Designing an antibody Fv against a YjbQ family protein

The target, a YjbQ family protein from Chloroflexota: MGKFRFTALIQHTTFSVIINENEPLLIKDVQHFLERSAPKDAYYGHNDFELRTVSMRPNECPNGHAHCQHLILGTSEIVPVIDGNPLLGEFQRVFLVELDEPKPRQIAIQVMGL

The starting Fv, numbered sequentially along each chain: VH: EVQLVESGGGLVQPGGSLRLSCAASGFTISSYSMHWVRQAPGKGLEWVASINSDVGLIYYADSVKGRFTISADTSKNTAYLQMNSLRAEDTAVYYCARLAKDRRYNTHYFDYWGQGTLVTVSS VL: DIQMTQSPSSLSASVGDRVTITCRASQSIYRYLAWYQQKPGKAPKLLIYSATTLQSGVPSRFSGSRSGTDFTLTISSLQPEDFATYYCQQKYRHLATFGQGTKVEIK

Predicted complex (target, then binder):
């Protein structure tokens, strides 16, 4: 049985991967924490289309909160795999977190021998 | 007190040109995004153009691109709309409007409007 | 791009009536929607911004609501000064668009 590690990289700045507990009230607590930390209803210069000129794309949407929340949650996770089993603690689960609007997302996955 | 006063409207033949002015008082126009909105007689409101004169950011409606030019003279606290190659469908009351600002939220609404100036494009 | 479909185009009502005007956005605009009142020969006047927030000095009989991409302006008890044309307006990105307008007339 091989030993390897599973590495996931989110190829977006409004979508994250995390490891946490899959408990429904905790999931709500995390949502409230993100909203409190970087609320959707706030001023973001990134959303100020009367001022911003850099990296402007056609149909750019107001997503400044999602970028700030992404900064808090992060872009990648690493999970060792031993004898075909992810080396996760009893309560650890890998989550994909949409911080903006639902849309196609790309995740780069690398498997490397230990 | 915030006030916007448009001027420069009038009767013009098709293919002609006209320059509208929007004189602002009670605030500095370089601190706000300034907009033009028009209303054809008996019709609804149509957004035309905007300028943020601090950073030089300008947008136009597709219906006026290449024919209209928005500008500002911050020393006169005045925005302008140069209208060239005018067509009958450009006949409207032209309003100047200020996009609101709020330190707490991104804003997307016009808090102050001028009285409007009528442009008639007719033979 | 983002279209605002406003209905009805006109309505007749009596003083004291409850009046409801709707706008539907062609895509999500979150709550970046405003309502304006316009009387003949006058500029539009801001009534409501951010879908539900009453502008300072606007009577409390005006209210706004949002359900997804459907937005509603309600006048709970119509007054004589409320006979006007009403417009919704979005500005989710840089481009602002208006609904077609709703003329509220005396019955």

All structures and binding outcomes here are computed predictions, not measurements.

Trial 1. With heavy-chain Ser33Thr and Ser50Tyr plus light-chain Arg31His, the binder is expected to bind less tightly than the parent, here the starting Fv. In CDR-H1, Thr33 still rests against target Glu50 but loses serine's hydrogen bond, while Tyr50 in CDR-H2 adds packing there. In CDR-L1, His31 reduces a salt bridge with target Asp41 to a hydrogen bond. Heavy-chain Tyr59 and light-chain Tyr30 lose hydrogen bonds too, so the extra packing probably cannot repay the polar losses.

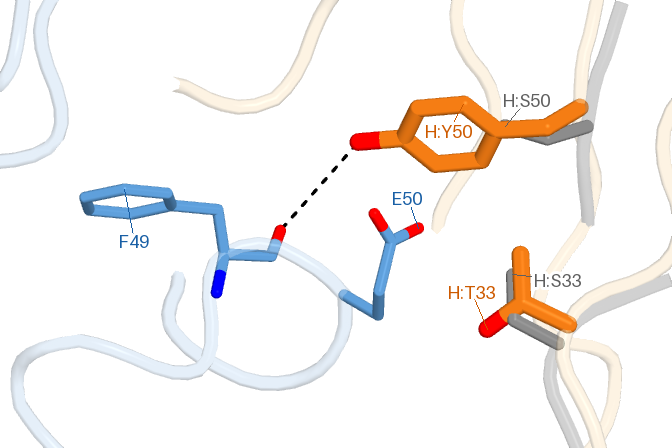
Heavy-chain Ser33Thr and Ser50Tyr near target Phe49 and Glu50, with old side chains gray, new ones orange and target residues blue. Dashes in these pictures mark polar contacts in a single prediction; some don't hold up in repeat predictions, and the text doesn't count them.

Trial 2. Introduced into the parent, heavy-chain Arg103Leu and Asn106Gln produce a large predicted loss in binding. Both sit in CDR-H3. Arg103 only grazes target Tyr43, whereas Asn106 packs against target Tyr43 and Asn47 and hydrogen-bonds to the backbone of Tyr44. Glutamine's extra carbon may misplace that amide, but the variant cannot be placed reliably on the target, so this is a guess.

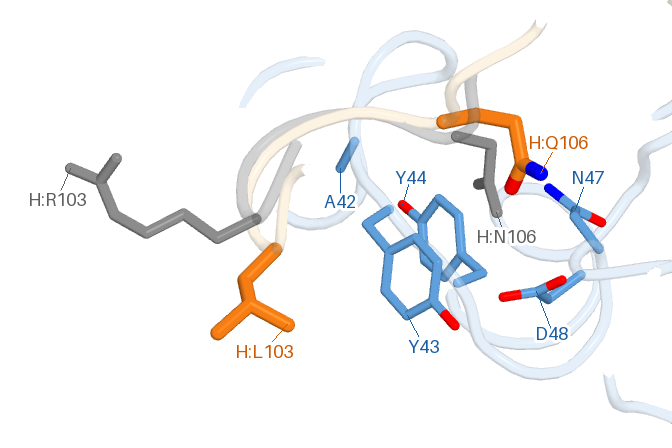
Heavy-chain Asn106Gln and Arg103Leu near target Tyr43, Tyr44 and Asn47.

Trial 3. In terms of predicted binding, heavy-chain Asn106Val with light-chain Tyr92Phe is a long step backward. Again no trustworthy complex emerges. Valine lacks the amide that reaches the target's Tyr44 backbone. Phenylalanine, in CDR-L3, keeps the ring that lies against target Cys61 and Pro62 but lacks the hydroxyl that bonds to Glu101. Either loss could matter.

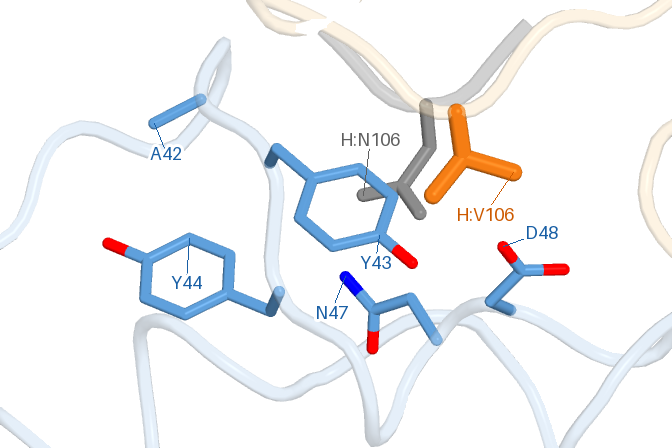
Heavy-chain Asn106Val near target Tyr43, Tyr44 and Asn47.

Trial 4. For the variant with heavy-chain Tyr105Arg and light-chain Tyr30Trp and His94Ile, modelled engagement of the target intensifies. In CDR-H3, Tyr105 merely packs against target Asp41, while arginine forms a salt bridge with it and touches Ala42. Trp30 still covers target Lys40 and Asp41, though without tyrosine's hydrogen bond. In CDR-L3, Ile94 turns a glancing contact into hydrophobic packing on target Phe49 and Met56. Charge pairing and nonpolar burial are both plausible contributors, and all three replacements enter the parent.

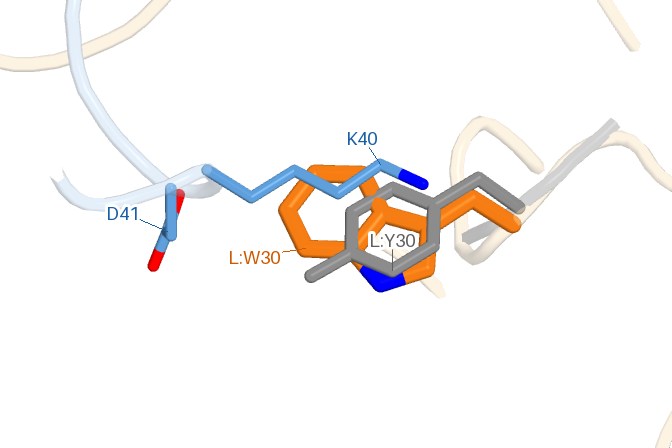
Light-chain Tyr30Trp beside target Lys40 and Asp41.

Trial 5. The predicted verdict on heavy-chain Arg104Gly with light-chain Tyr92Asn is sharply reduced binding. No dependable binding mode is found. Arg104 holds target Tyr43 through a backbone-to-backbone hydrogen bond, which glycine could also make, although it may leave CDR-H3 too flexible. Asn92 gives up the ring that covers target Cys61 and Pro62.

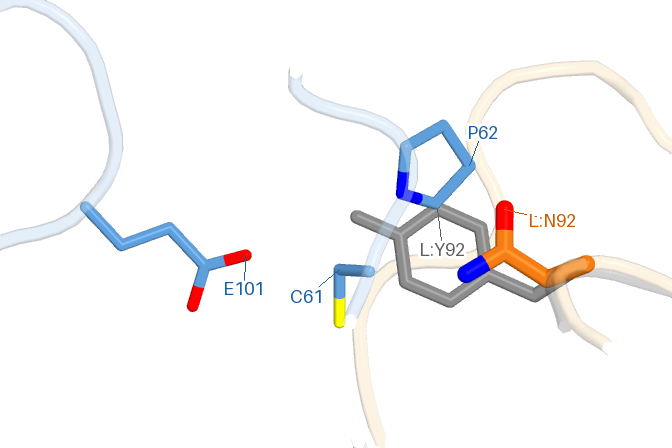
Light-chain Tyr92Asn near target Cys61, Pro62 and Glu101.

Trial 6. With heavy-chain Asn106Pro and light-chain Tyr92Met, the binder is expected to bind far less tightly. Its position on the target becomes uncertain. Proline removes the amide directed at target Tyr44 and constrains the loop, while methionine offers target Pro62 a flexible chain in place of a flat ring. Their separate costs are unknown.

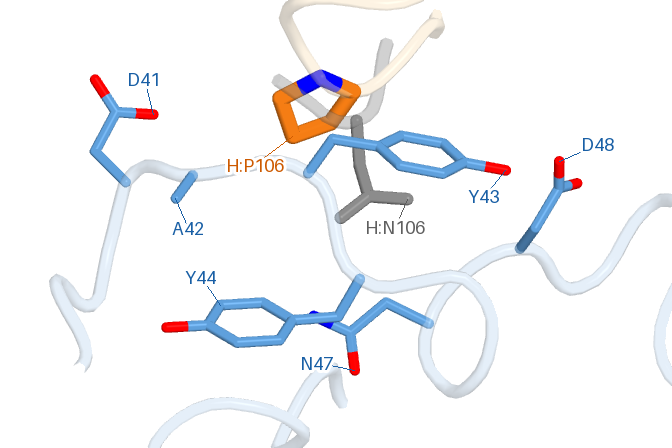
Heavy-chain Asn106Pro near target Tyr43, Tyr44 and Asn47.

Trial 7. Placed in the parent, heavy-chain Arg104Val and Asn106Ile plus light-chain Arg93Leu cause a steep drop in predicted binding. There is no reliable complex to inspect. In the parent, Arg93 of CDR-L3 lies along target Asn59, Glu60 and Cys61, and the other two residues bond to the target backbone at Tyr43 and Tyr44. Branched hydrophobic side chains may suit that polar pairing poorly.

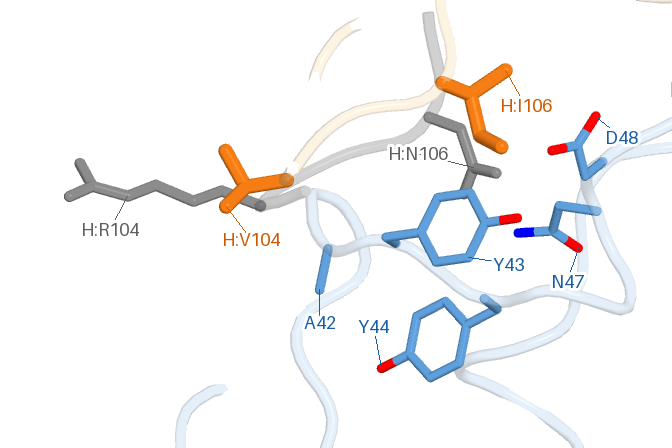
Heavy-chain Asn106Ile and Arg104Val near target Ala42, Tyr43, Tyr44 and Asn47.

Trial 8. For predicted binding, heavy-chain Ser33Met with Tyr59Ser is a major setback. Met33 touches target Glu50 without a hydrogen bond, and Ser59 in CDR-H2 no longer reaches the backbone of target Phe49. Light-chain Lys91 also loses its salt bridge to Glu50, and heavy-chain Leu57 leaves target Leu51. Methionine may be crowding the polar partners of that glutamate.

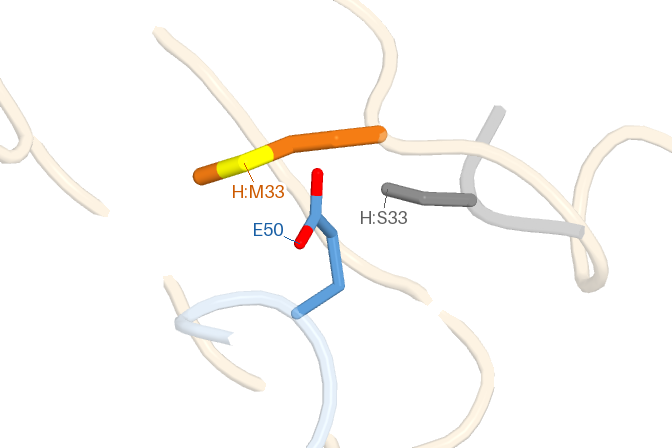
Heavy-chain Ser33Met beside target Glu50.

Trial 9. With heavy-chain Asn106Tyr and light-chain Arg93Gln, predicted engagement of the target wanes. Tyr106 only brushes the region where asparagine fits, losing the bond to target Tyr44, and neighboring Arg105 loses its salt bridge to target Asp41. Gln93 gains a hydrogen bond to the target's Asn59 backbone, and light-chain Trp30 gains one to Asp41, but these apparently fail to offset the disturbance in CDR-H3.

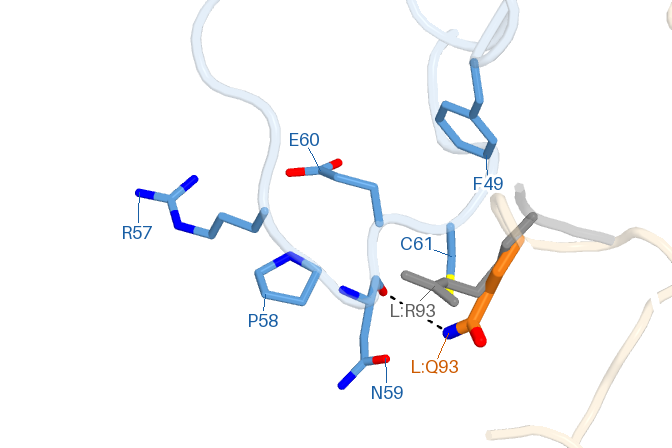
Light-chain Arg93Gln near target Asn59, Glu60 and Cys61.

Trial 10. The computed verdict on light-chain Trp30Tyr with Arg93Asn is essentially unchanged binding. Tyrosine covers target Lys40 and Asp41 as tryptophan does, while Asn93 gives up most of arginine's contact with target residues 59 to 61. Unless the effects cancel, either ring serves at position 30 and the packing at 93 is dispensable. The parent stays as it is.

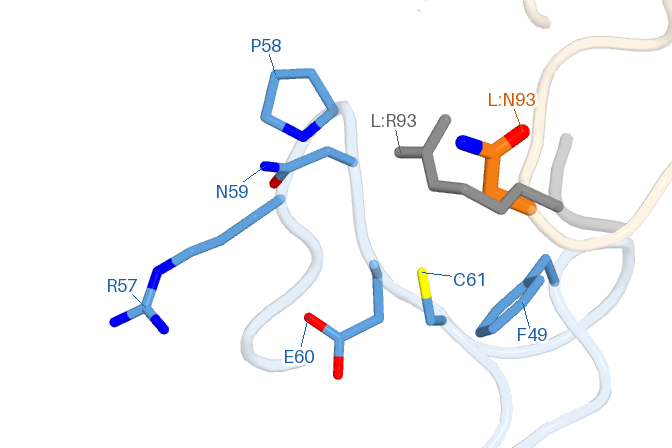
Light-chain Arg93Asn near target Phe49, Asn59, Glu60 and Cys61.

Trial 11. With heavy-chain Ser33Thr and Leu99Asn, the binder is expected to bind more weakly. Thr33 again misses the hydrogen bond to target Glu50, perhaps because its methyl group reorients the hydroxyl. In CDR-H3, Asn99 scarcely reaches the glutamate that leucine packs against, and heavy-chain Asn52 stops packing there too. Glu50 seems to need close enclosure as well as polar partners.

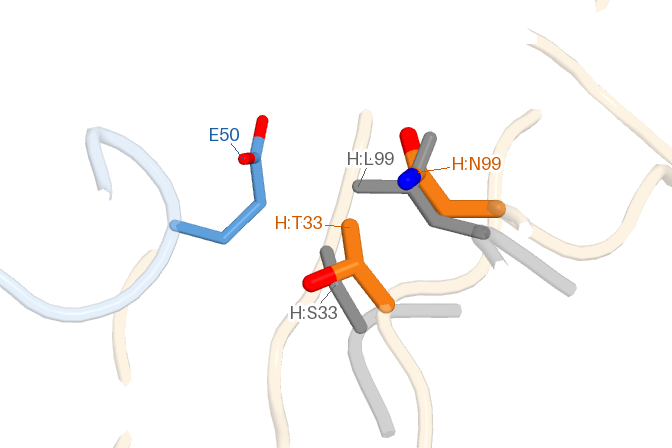
Heavy-chain Ser33Thr and Leu99Asn around target Glu50.

Trial 12. Introduced into the parent, heavy-chain Tyr59Arg and light-chain Arg93Gly produce a predicted gain in binding. Arg59 keeps the hydrogen bond to the target's Phe49 backbone and adds one to that of Arg52, as suits a long side chain with several donors. Gly93 makes almost no contact, consistent with trial 10. The added bond may explain the gain, though glycine could also relax CDR-L3. Both are carried forward.

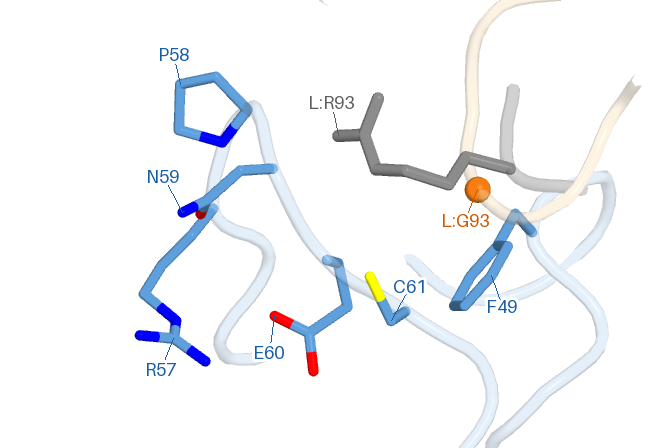
Light-chain Arg93Gly near target Phe49, Asn59, Glu60 and Cys61.

Trial 13. In terms of predicted binding, heavy-chain His35Lys and Arg59Gln with light-chain Trp30Asp are a step backward. Lys35 in CDR-H1 converts a hydrogen bond with target Glu50 into a salt bridge. However, Gln59 retains only the bond to target Phe49, and Asp30 touches only target Lys40, probably being repelled by Asp41. Heavy-chain Leu57 and Arg105 also lose some packing. A new salt bridge does not guarantee a better design.

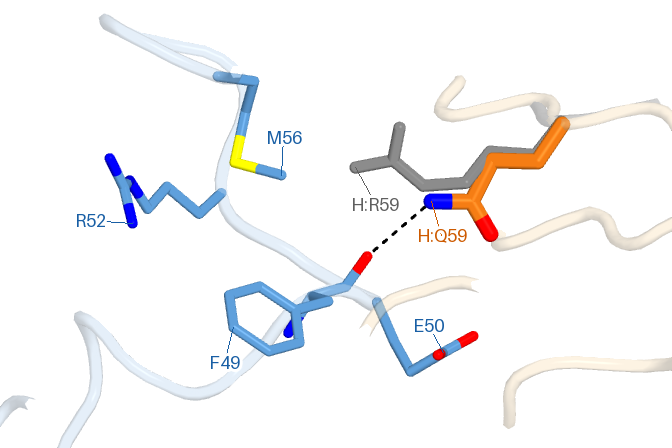
Heavy-chain Arg59Gln near target Phe49, Glu50 and Arg52.

Trial 14. For the light-chain Trp30Tyr and Gly93Leu variant, modelled engagement of the target weakens. Leu93 restores packing on target Asn59 and Cys61, while Tyr30 this time reaches Lys40 but not Asp41. Since Tyr30 is tolerated in trial 10, leucine may be a poor fit for this rather polar stretch, although the lost Asp41 contact could also be responsible.

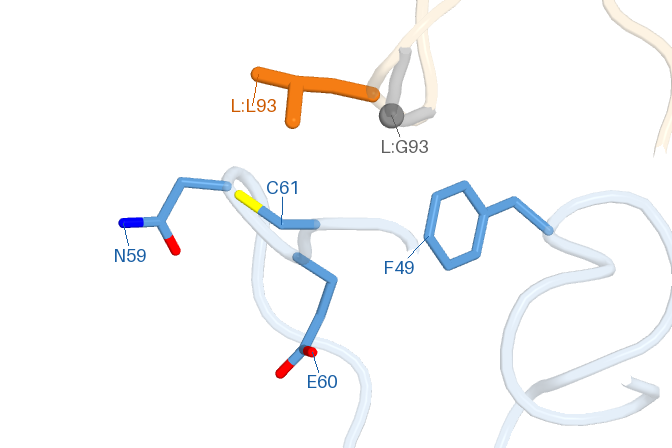
Light-chain Gly93Leu near target Asn59, Glu60 and Cys61.

Trial 15. The predicted verdict on heavy-chain Arg104Asp and Arg105Tyr with light-chain Tyr32Ser is greatly reduced binding. Asp104 loses the backbone bond to target Tyr43, and Ser32 in CDR-L1 leaves target Pro62 without its ring. Both salt bridges to target Asp41 disappear, from heavy-chain 105 and light-chain Arg31. New ones, from heavy-chain Arg59 to target Glu50 and heavy-chain Lys101 to target Asp48, do not compensate. Making CDR-H3 less positive probably shifts it on this acidic surface.

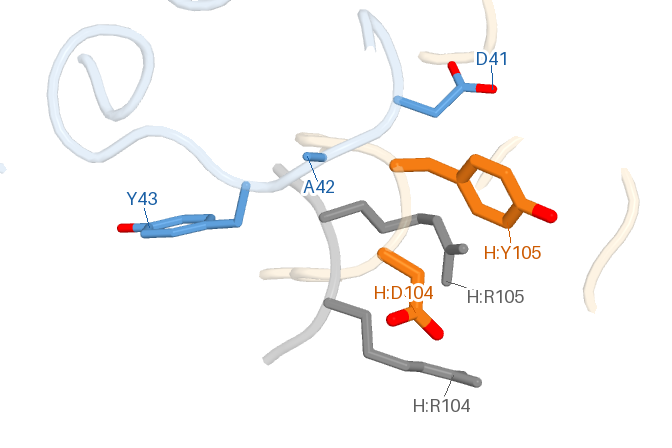
Heavy-chain Arg105Tyr and Arg104Asp near target Asp41, Ala42 and Tyr43.

Trial 16. With heavy-chain His35Asn, Ser50Trp and Arg59His, the binder is expected to bind less tightly. Asn35 loses the hydrogen bond to target Glu50, and the shorter His59 loses both bonds to the target backbone. Trp50 packs against the glutamate, but as in trial 1, a ring here does not appear to make up for missing hydrogen bonds.

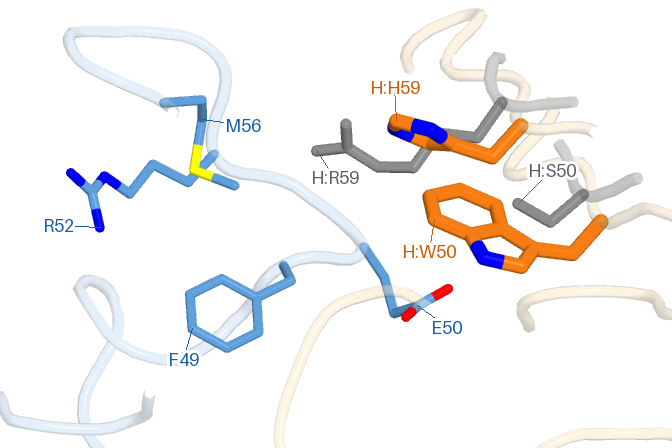
Heavy-chain Arg59His and Ser50Trp near target Phe49, Glu50 and Arg52.

Trial 17. Added to the parent, heavy-chain Leu99Tyr and light-chain Arg31Lys bring a predicted gain in binding. Tyr99 packs against target Glu50 as leucine does, and Lys31 preserves the salt bridge to target Asp41. The larger ring may enclose the glutamate better, but the contacts alone do not explain the improvement. Both replacements are kept.

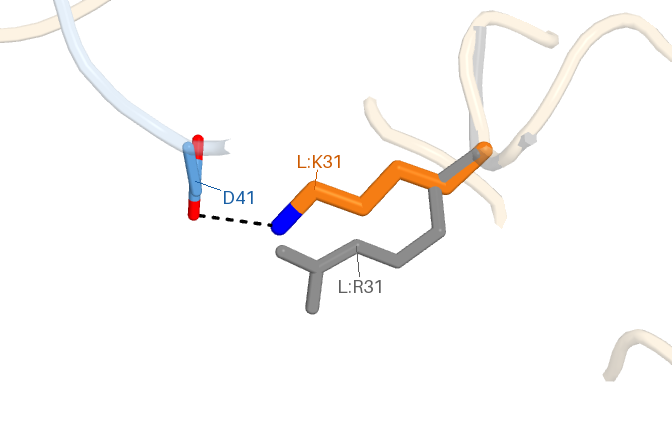
Light-chain Arg31Lys beside target Asp41.

The best design is the trial 17 variant: VH: EVQLVESGGGLVQPGGSLRLSCAASGFTISSYSMHWVRQAPGKGLEWVASINSDVGLIRYADSVKGRFTISADTSKNTAYLQMNSLRAEDTAVYYCARYAKDRRRNTHYFDYWGQGTLVTVSS VL: DIQMTQSPSSLSASVGDRVTITCRASQSIWKYLAWYQQKPGKAPKLLIYSATTLQSGVPSRFSGSRSGTDFTLTISSLQPEDFATYYCQQKYGILATFGQGTKVEIK

It carries heavy-chain Tyr59Arg, Leu99Tyr and Tyr105Arg, and light-chain Tyr30Trp, Arg31Lys, Arg93Gly and His94Ile. Its interface is modelled with confidence, and it is predicted to bind far better than the starting Fv.

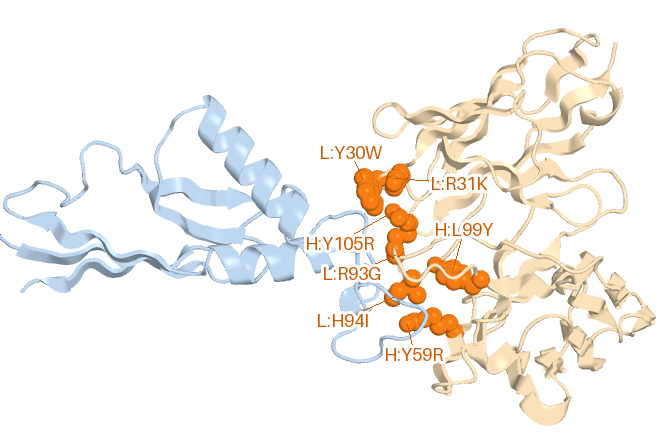
The final complex, with the target pale blue, the binder pale orange and side chains that differ from the start as orange spheres.

So what does this target want? The predictions favor a binder that satisfies two acidic residues. Target Glu50 takes hydrogen bonds from heavy-chain Ser33 and His35, a backbone bond from heavy-chain Asn52, a salt bridge from light-chain Lys91 and cover from a bulky residue at heavy-chain 99. Target Asp41 takes positive charges at heavy-chain 105 and light-chain 31, with an aromatic ring at light-chain 30.

Around these, the predictions favor heavy-chain Arg104 and Asn106 against the target backbone at Tyr43 and Tyr44, and a long donor at heavy-chain 59 for the Phe49 backbone. Arg59's second bond, to target Arg52, is absent from the final model. Nonpolar contact comes from light-chain Tyr32 and Tyr92 on target Pro62, light-chain Ile94 on target Phe49, Met56 and Pro58, and heavy-chain Val55 and Leu57 on target Leu51. Light-chain 93 can stay small.

The changes to avoid are acidic side chains near target Asp41, anything larger than serine at heavy-chain 33, and trading hydrogen bonds for bulk around target Glu50. Every variant that replaces heavy-chain Arg104, heavy-chain Asn106 or light-chain Tyr92 is also predicted to bind worse. Since replacements always come in groups here, each single-position preference remains an inference.